Substitutions in a minibinder designed against the arsenate reductase ArsC

The target, bacterial ArsC: MKYNVLFLCVQNAGRSQMAEAFAREFGSHIMNPYSAGSNPASEINPIVKQCMEEIGIRILNKKPKGFSDLDVDVFDFVVNMGCGDTCPFYPSKEYIDWNIPDPKDKPIEEVRIIRDIIKERVLDLIHYLENYGKKSSSK

The starting minibinder, of 77 residues: NEFEEIKRLVKGMNKDELKKLFQRLRKEGINYLEYAGMLYREKVLSEDELSVIFGVPKPRAKRIAERFADEVERRLQ

A model of the two together, with the target as the first chain:
Amino acid sequence: MKYNVLFLCVQNAGRSQMAEAFAREFGSHIMNPYSAGSNPASEINPIVKQCMEEIGIRILNKKPKGFSDLDVDVFDFVVNMGCGDTCPFYPSKEYIDWNIPDPKDKPIEEVRIIRDIIKERVLDLIHYLENYGKKSSSK
Amino acid sequence: NEFEEIKRLVKGMNKDELKKLFQRLRKEGINYLEYAGMLYREKVLSEDELSVIFGVPKPRAKRIAERFADEVERRLQ
């Protein structure tokens, strides 16, 4: 059994795309990863795609997705990348807020740092999910 | 109880107030999906209000509310 996990930001052009790609690469045994934006951009940030390719990971989505592109009604987890006070609300059983810096308009050196932060958060999430079933059944 | 107090608060709220209330419930770890489902089943919340609360179109909002109302009713049996 796998958890349905939505990685969420405003544009789905950077942070949530990286998170989905890492989750697909390392966490496909425990989750079905998705990503979307409340106001999707027209294209995925090319610098973000470049940064992921540098470490051998391809973003498989052709373009950013909006909420209307999601075929899941209620996620097990919604993971917010960081939207400040305007974070969109999508139905979920659990909610996590990571508050990751926005890579938009940043040089590739900064985007690499953001990429690596997201990787560590996704690896931590995978570990958390592997133990989540044990905790929820403790009663 | 907590549900009856939330039901009382919800009556008379406009859509913006409802959205803020349910966002707060989620942040506090309260099972807002079950509460929205029960309130919909009791006809306290409309489909339009569910749509605003959940941030999804009415057909999906209704489906979600009915699912969680059914889960509550099943658990009480």

The site on ArsC consisted largely of two loops, one carrying Leu70, Asp73 and Val74, the other running from Phe89 to Lys93 and leading into a strand at Glu94 and Tyr95. The binder's Gln23, Arg26 and Tyr32 met target Phe89, while its Phe54, Val56 and Ile64 gathered around Pro91. Its fifth helix presented Arg60 and Arg63 to Asp73, and Phe68 to Val74.

All structures and changes in binding described here came from computation, not experiment. Each mutant was made from, and compared with, the best design so far, called the incumbent.

The first mutant combined R26K, F54Y, R63H and F68Y. The original residues lay, respectively, against target Phe89 and Tyr95, on Pro91, in a salt bridge with Asp73, and on Val74. The set was predicted to be strongly deleterious, and no reliable pose emerged. New hydroxyls at nonpolar contacts or loss of the salt bridge could have been responsible.

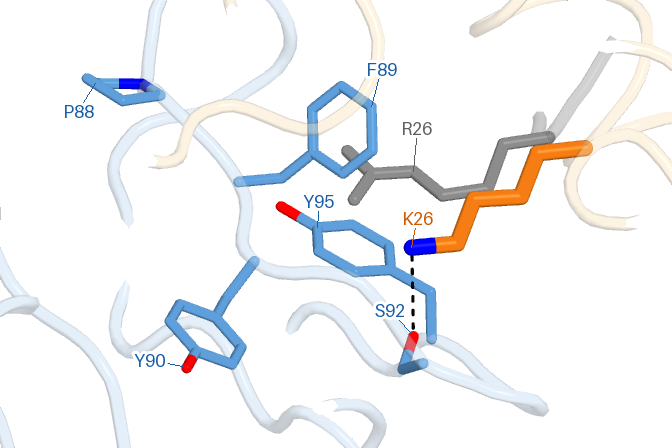
R26K beside target Phe89 and Tyr95, with the old side chain in gray, the new one in orange and target residues in blue. Here and below, any dashes link polar atoms that lie close in one sampled model; a bond that most other predictions lack is treated as absent in the text.

R60V replaced an arginine that formed a salt bridge with target Asp73 and hydrogen bonds to Tyr90 and the Leu70 backbone. The mutant was expected to be a weaker binder and could not be placed with confidence. Short and uncharged, valine can supply none of those polar interactions, which probably explained the loss.

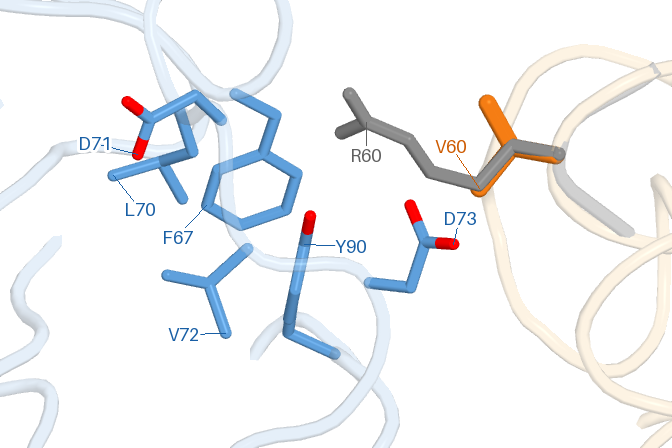
R60V laid onto the earlier pose, near target Leu70, Asp73 and Tyr90.

Y32M and I64P came together. Tyr32 had rested on target Phe89 and hydrogen-bonded to the Ser92 backbone, while Ile64 touched Asp73, Val74 and Pro91. The mutant came out far behind in the prediction, with its pose unresolved. Methionine lacks the hydroxyl and proline tends to disrupt helices, so either might have sufficed.

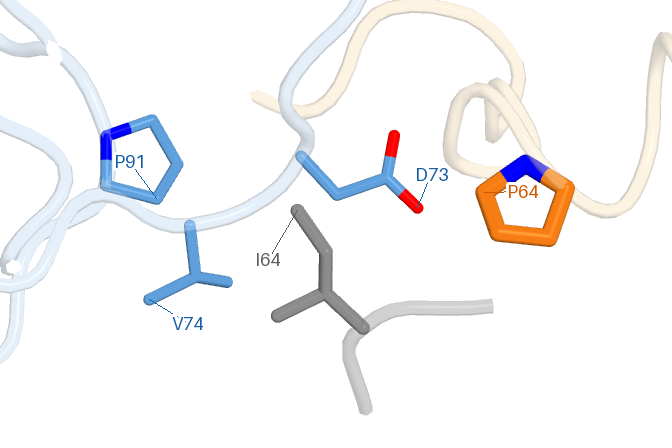
I64P laid onto the earlier pose, near target Asp73, Val74 and Pro91.

L33Y altered a third-helix leucine that only grazed target Val74, Pro91, Ser92 and Lys93. It was expected to hurt severely, and yielded no dependable complex. There may have been too little room here for an aromatic ring.

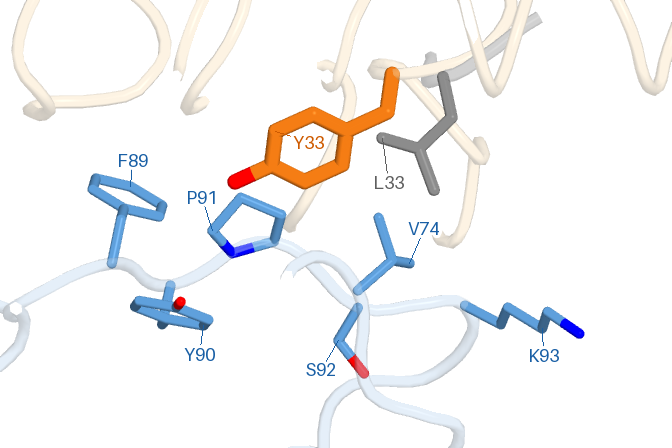
L33Y near target Val74 and the stretch from Phe89 to Lys93.

R63W exchanged the arginine paired with target Asp73 for tryptophan. The modelled interaction got weaker and the binding geometry became uncertain. An indole cannot balance a carboxylate's charge, so the salt bridge was probably missed.

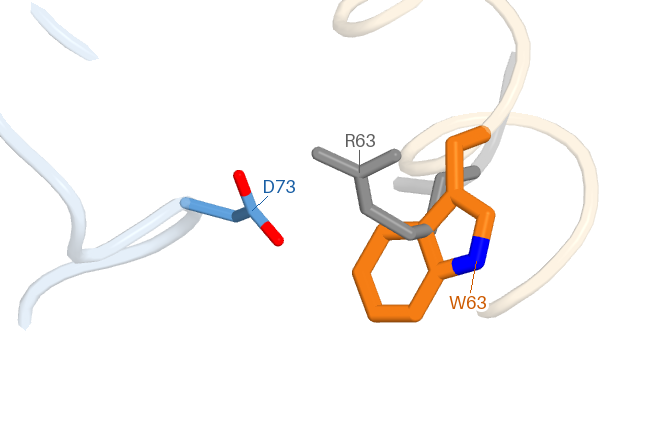
R63W beside target Asp73.

The next mutant carried S51V, at a fourth-helix position with no lasting target contact, and I64V, which trimmed the side chain lying on target Asp73, Val74 and Pro91. The pair was predicted to be beneficial and became the incumbent. Val64 kept the same partners, and Val51 stayed off the interface. Elsewhere, binder Lys19 gained packing on target Phe89 as Tyr32 lost it, and Arg60 added a hydrogen bond to the backbone of target Phe67. The helices may have settled differently, though neither substitution could be credited alone.

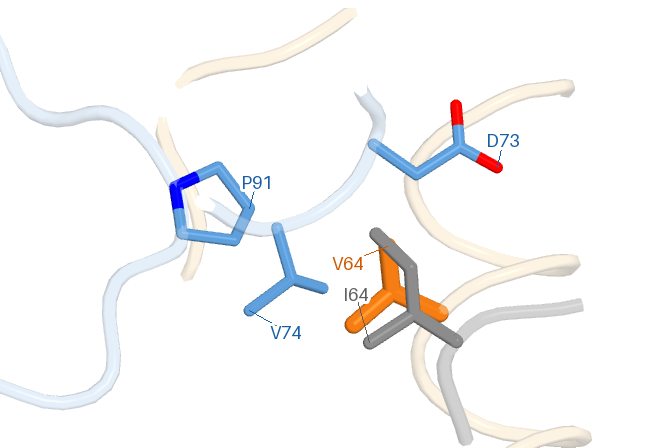
I64V with target Asp73, Val74 and Pro91.

K43G removed the side chain of a loop residue that had no steady contact with ArsC. It was predicted to be neutral and was not retained. Glycine likewise made no contact, consistent with a position that contributed little.

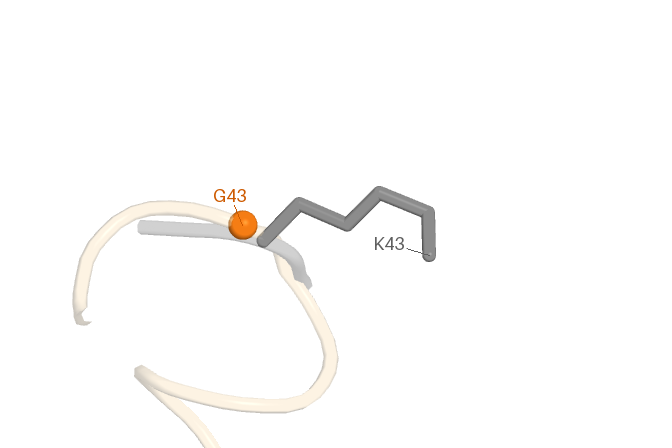
K43G, with no target residue close enough to be drawn.

R26L changed the second-helix arginine lying against target Phe89 and Tyr95. This mutant came out ahead in the prediction and replaced the incumbent. Leucine kept both aromatic partners and also touched Glu94, while neighbouring binder Lys27 reached Tyr95. The rings probably suited a nonpolar side chain that could cover them without bringing a charge along.

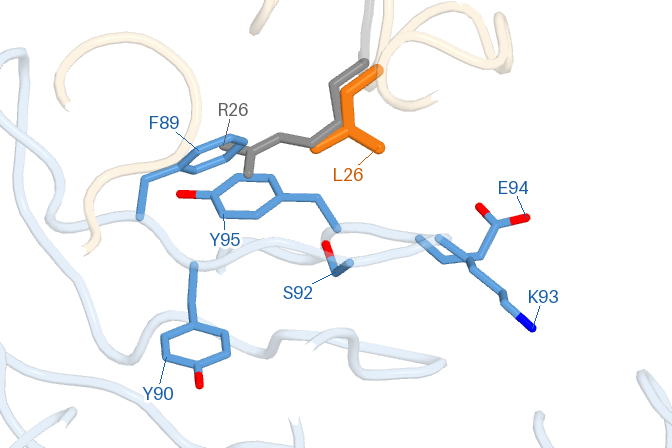
R26L among target Phe89, Glu94 and Tyr95.

N1S, K15N, L26Q and N31D followed as a group. Only Leu26 had been in steady contact, with target Phe89, Glu94 and Tyr95. Together they were expected to hurt. Gln26 still met both rings and gained a hydrogen bond to Ser92, but left Glu94, and binder Arg60 stopped packing on Tyr90. A polar amide may have suited the aromatic patch less well, although the other substitutions could have contributed.

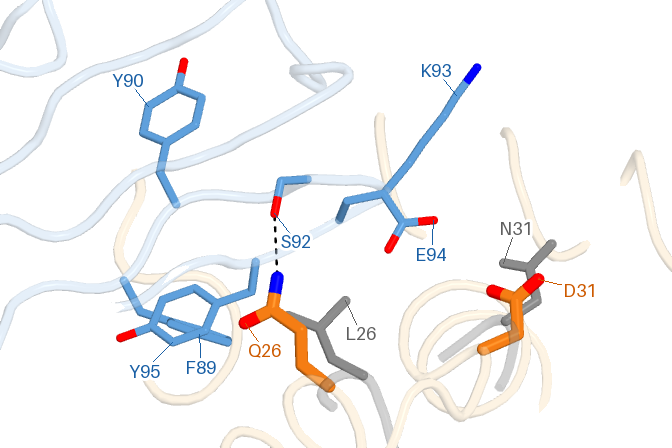
L26Q and N31D near target Phe89, Ser92, Glu94 and Tyr95.

I53L, in the fourth helix and out of contact, was paired with R63K, where arginine packed and formed a salt bridge with target Asp73. Despite their conservative chemistry, the result was expected to be a much weaker binder. No credible pose was available to distinguish disturbed packing within the binder from poorer charge pairing.

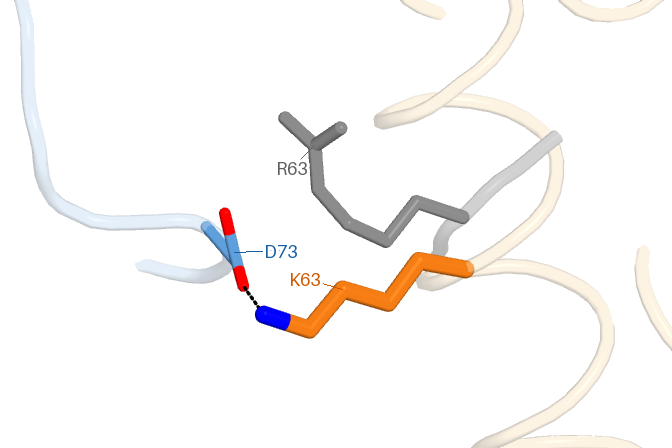
R63K beside target Asp73.

Another mutant combined I6T in the first helix, K43G and P57D in loops, and K62V in the fifth helix, none at a position that steadily touched ArsC. The modelled interaction got stronger, and all four were carried forward. The new residues also stayed clear of the target, while the contacts of binder Leu26 with Glu94 and Lys27 with Tyr95 disappeared. The contacts did not explain the gain, and K43G alone had been neutral.

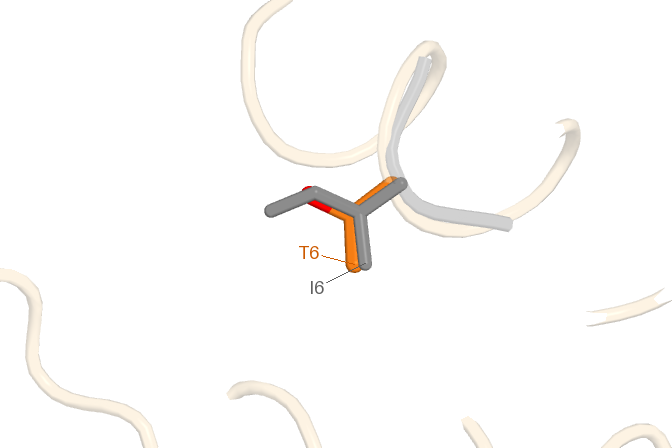
I6T, with no target residue near enough to appear.

L26V, Y32R, R67F and F68S were then introduced. Leu26 had covered target Phe89 and Tyr95, Tyr32 had bonded to the Ser92 backbone, and Phe68 had packed on Val74, which binder Arg67 merely brushed. The combination was predicted to be highly deleterious. Val26 and Ser68 lost contact, Arg32 lay on Phe89 without the hydrogen bond, and the new phenylalanine only skimmed Val74 and Lys93. Binder Val56 also left target Phe67, and Arg60 no longer packed on Tyr90. The shortened side chains probably lacked the necessary reach, though the causes were entangled.

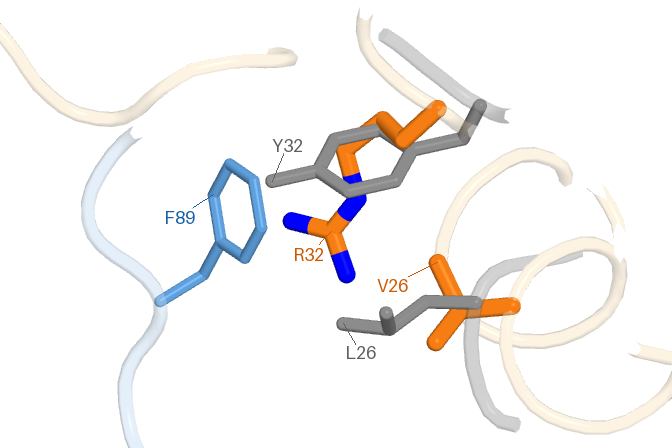
L26V and Y32R near target Phe89, with the old binder laid onto the new pose.

F54K substituted lysine for the fourth-helix ring resting on target Pro91. In the prediction it fell far behind the incumbent. Lysine still touched Pro91, but binder Val56 lost target Phe67. A flexible, charged chain was probably a poor replacement for a flat nonpolar face against proline.

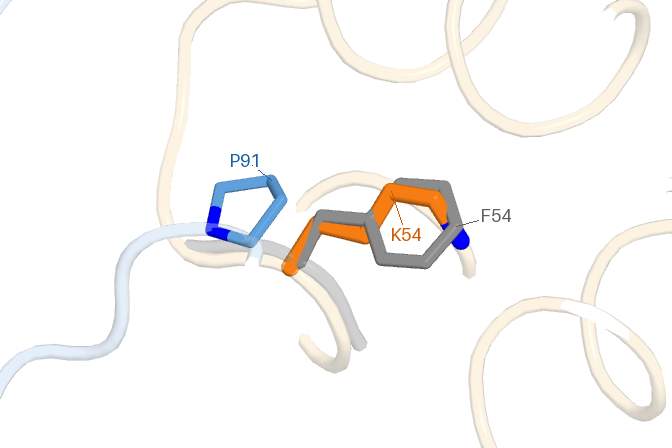
F54K against target Pro91.

L26H, at the contact with target Phe89 and Tyr95, was accompanied by Y35D, M38E and the reversion V51S, all at positions without steady contacts. The modelled interaction became much weaker. His26 retained both rings, but binder Tyr32 lost its bond to Ser92 and Val56 its packing on target Phe67. The new acids may have unsettled the third helix, which carries Tyr32, although histidine's polarity or the reversion could also have mattered.

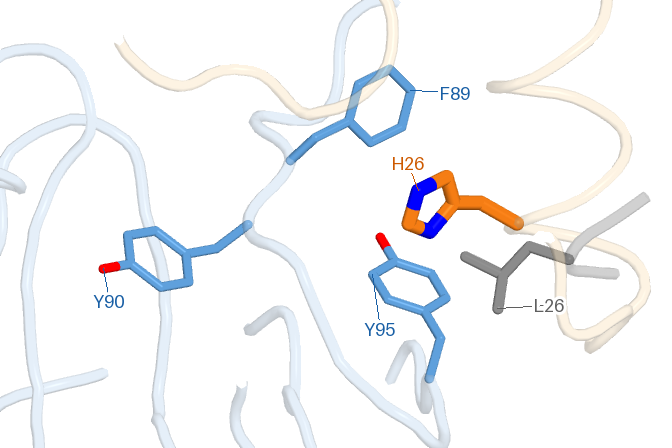
L26H near target Phe89, Tyr90 and Tyr95, with the old binder laid onto the new pose.

Y32K tested on its own the tyrosine bonded to the target Ser92 backbone. The change was expected to hurt greatly. Lys32 made no steady contact; instead binder Asn31 bonded to the Lys93 backbone and Leu33 packed on Phe89 and Tyr95, while Val56 lost target Phe67. This rearrangement suggested that tyrosine had helped to position the helix, and the replacement contacts did not compensate.

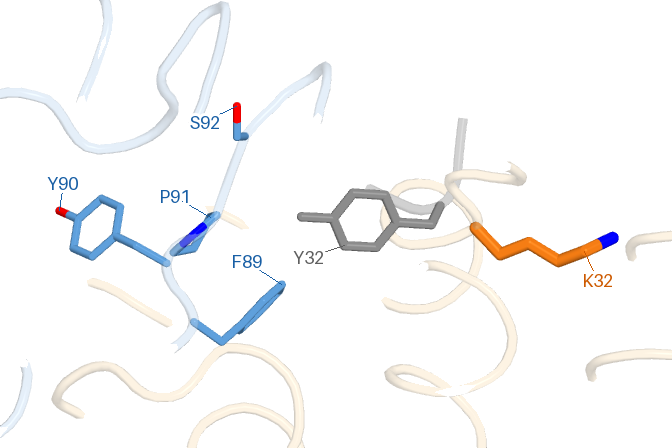
Y32K near target Phe89, Tyr90, Pro91 and Ser92.

K19W, G55M, V64N and F68Q made up the next mutant. Lys19 had just reached target Cys87, and Gly55 had grazed Phe67 and Phe89, whereas Val64 packed on Asp73, Val74 and Pro91, and Phe68 on Val74. The design was expected to be a far weaker binder, with no trustworthy pose. Polar amides were plausibly ill suited to the surface around Val74, but the added bulk elsewhere could also have interfered.

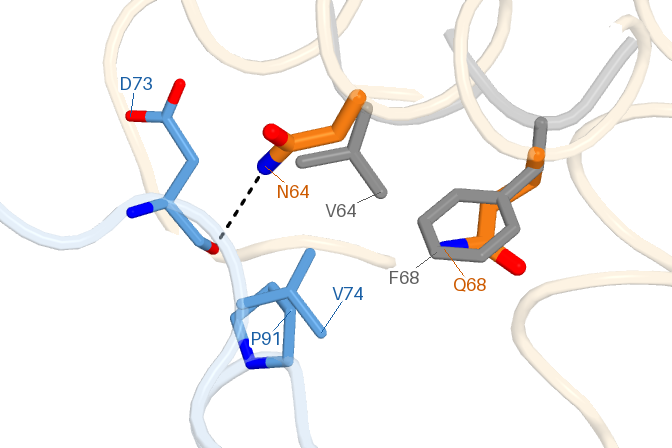
V64N and F68Q near target Asp73, Val74 and Pro91.

K19A shortened the residue skirting target Cys87, while R63K again changed a partner of Asp73. The pair was predicted to be deleterious. Ala19 made no steady contact, Lys63 kept the salt bridge and packed on Asp73, and binder Val56 lost target Phe67. Lysine may have paired less favorably than arginine's broad guanidinium group, but its effect was not isolated.

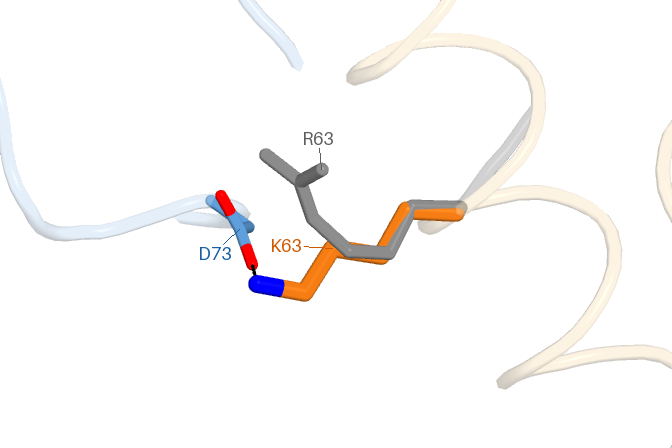
R63K next to target Asp73.

K19R preserved the charge at the second-helix position that marginally touched target Cys87. Predicted binding was essentially unchanged, and the incumbent stood. Arg19 made no steady contact, suggesting that the brush with Cys87 counted for little.

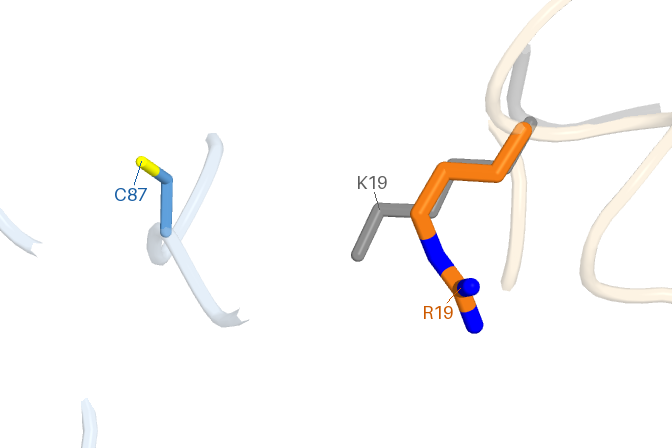
K19R near target Cys87.

R67L replaced a fifth-helix arginine in glancing contact with target Val74. The mutant came out behind in the prediction. Leucine found no steady partner, and binder Val56 again lost target Phe67. These contacts left the cause unclear, although a small shift in pose was possible.

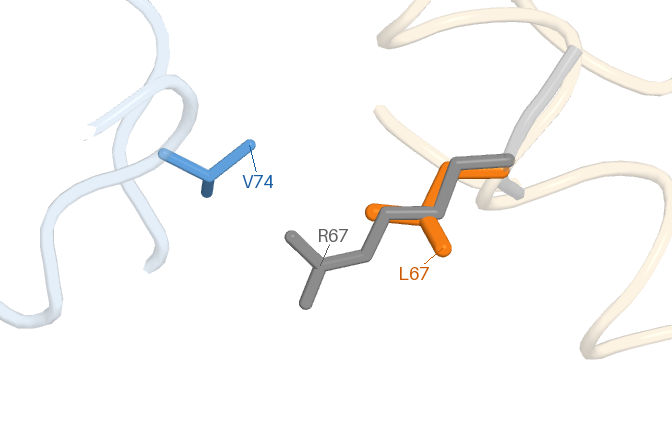
R67L near target Val74.

The best design overall thus carried I6T, R26L, K43G, S51V, P57D, K62V and I64V. It had a confidently modelled interface and was expected to be a much stronger binder than the starting design.

Its sequence: NEFEETKRLVKGMNKDELKKLFQRLLKEGINYLEYAGMLYREGVLSEDELVVIFGVDKPRAVRVAERFADEVERRLQ

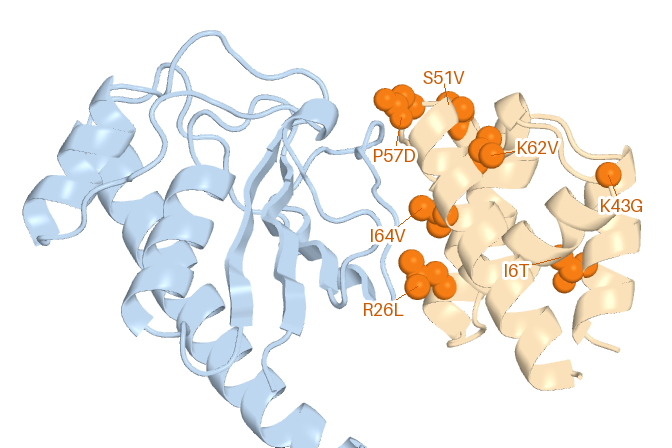
The final complex, with ArsC in pale blue, the binder in pale orange and side chains that differ from the start as orange spheres.

On this face of ArsC, the predictions favored nonpolar packing flanked by specific polar contacts. Target Phe89 and Tyr95 were best served by leucine at binder position 26, nonpolar and long enough to reach them. Pro91 was covered by Phe54, Val56 and Val64, with Val56 extending to target Phe67 and Tyr90, while Val74 was met by Val64 and Phe68. For the polar contacts, the predictions favored tyrosine at 32 for the Ser92 backbone and arginines at 60 and 63 for Asp73, with Arg60 also bonding to Tyr90 and the backbones of target Phe67 and Leu70.

The predictions argued against lysine at binder positions 32 or 54, tyrosine at 33, leucine in place of Arg67, and the uncharged replacements tried at 60 and 63. Less certainly, since these changes came in groups, they disfavored polar residues at 26, 64 and 68, and proline within the fifth helix. Positions away from the interface also influenced predicted binding, and keeping a contact did not ensure that a new side chain suited it.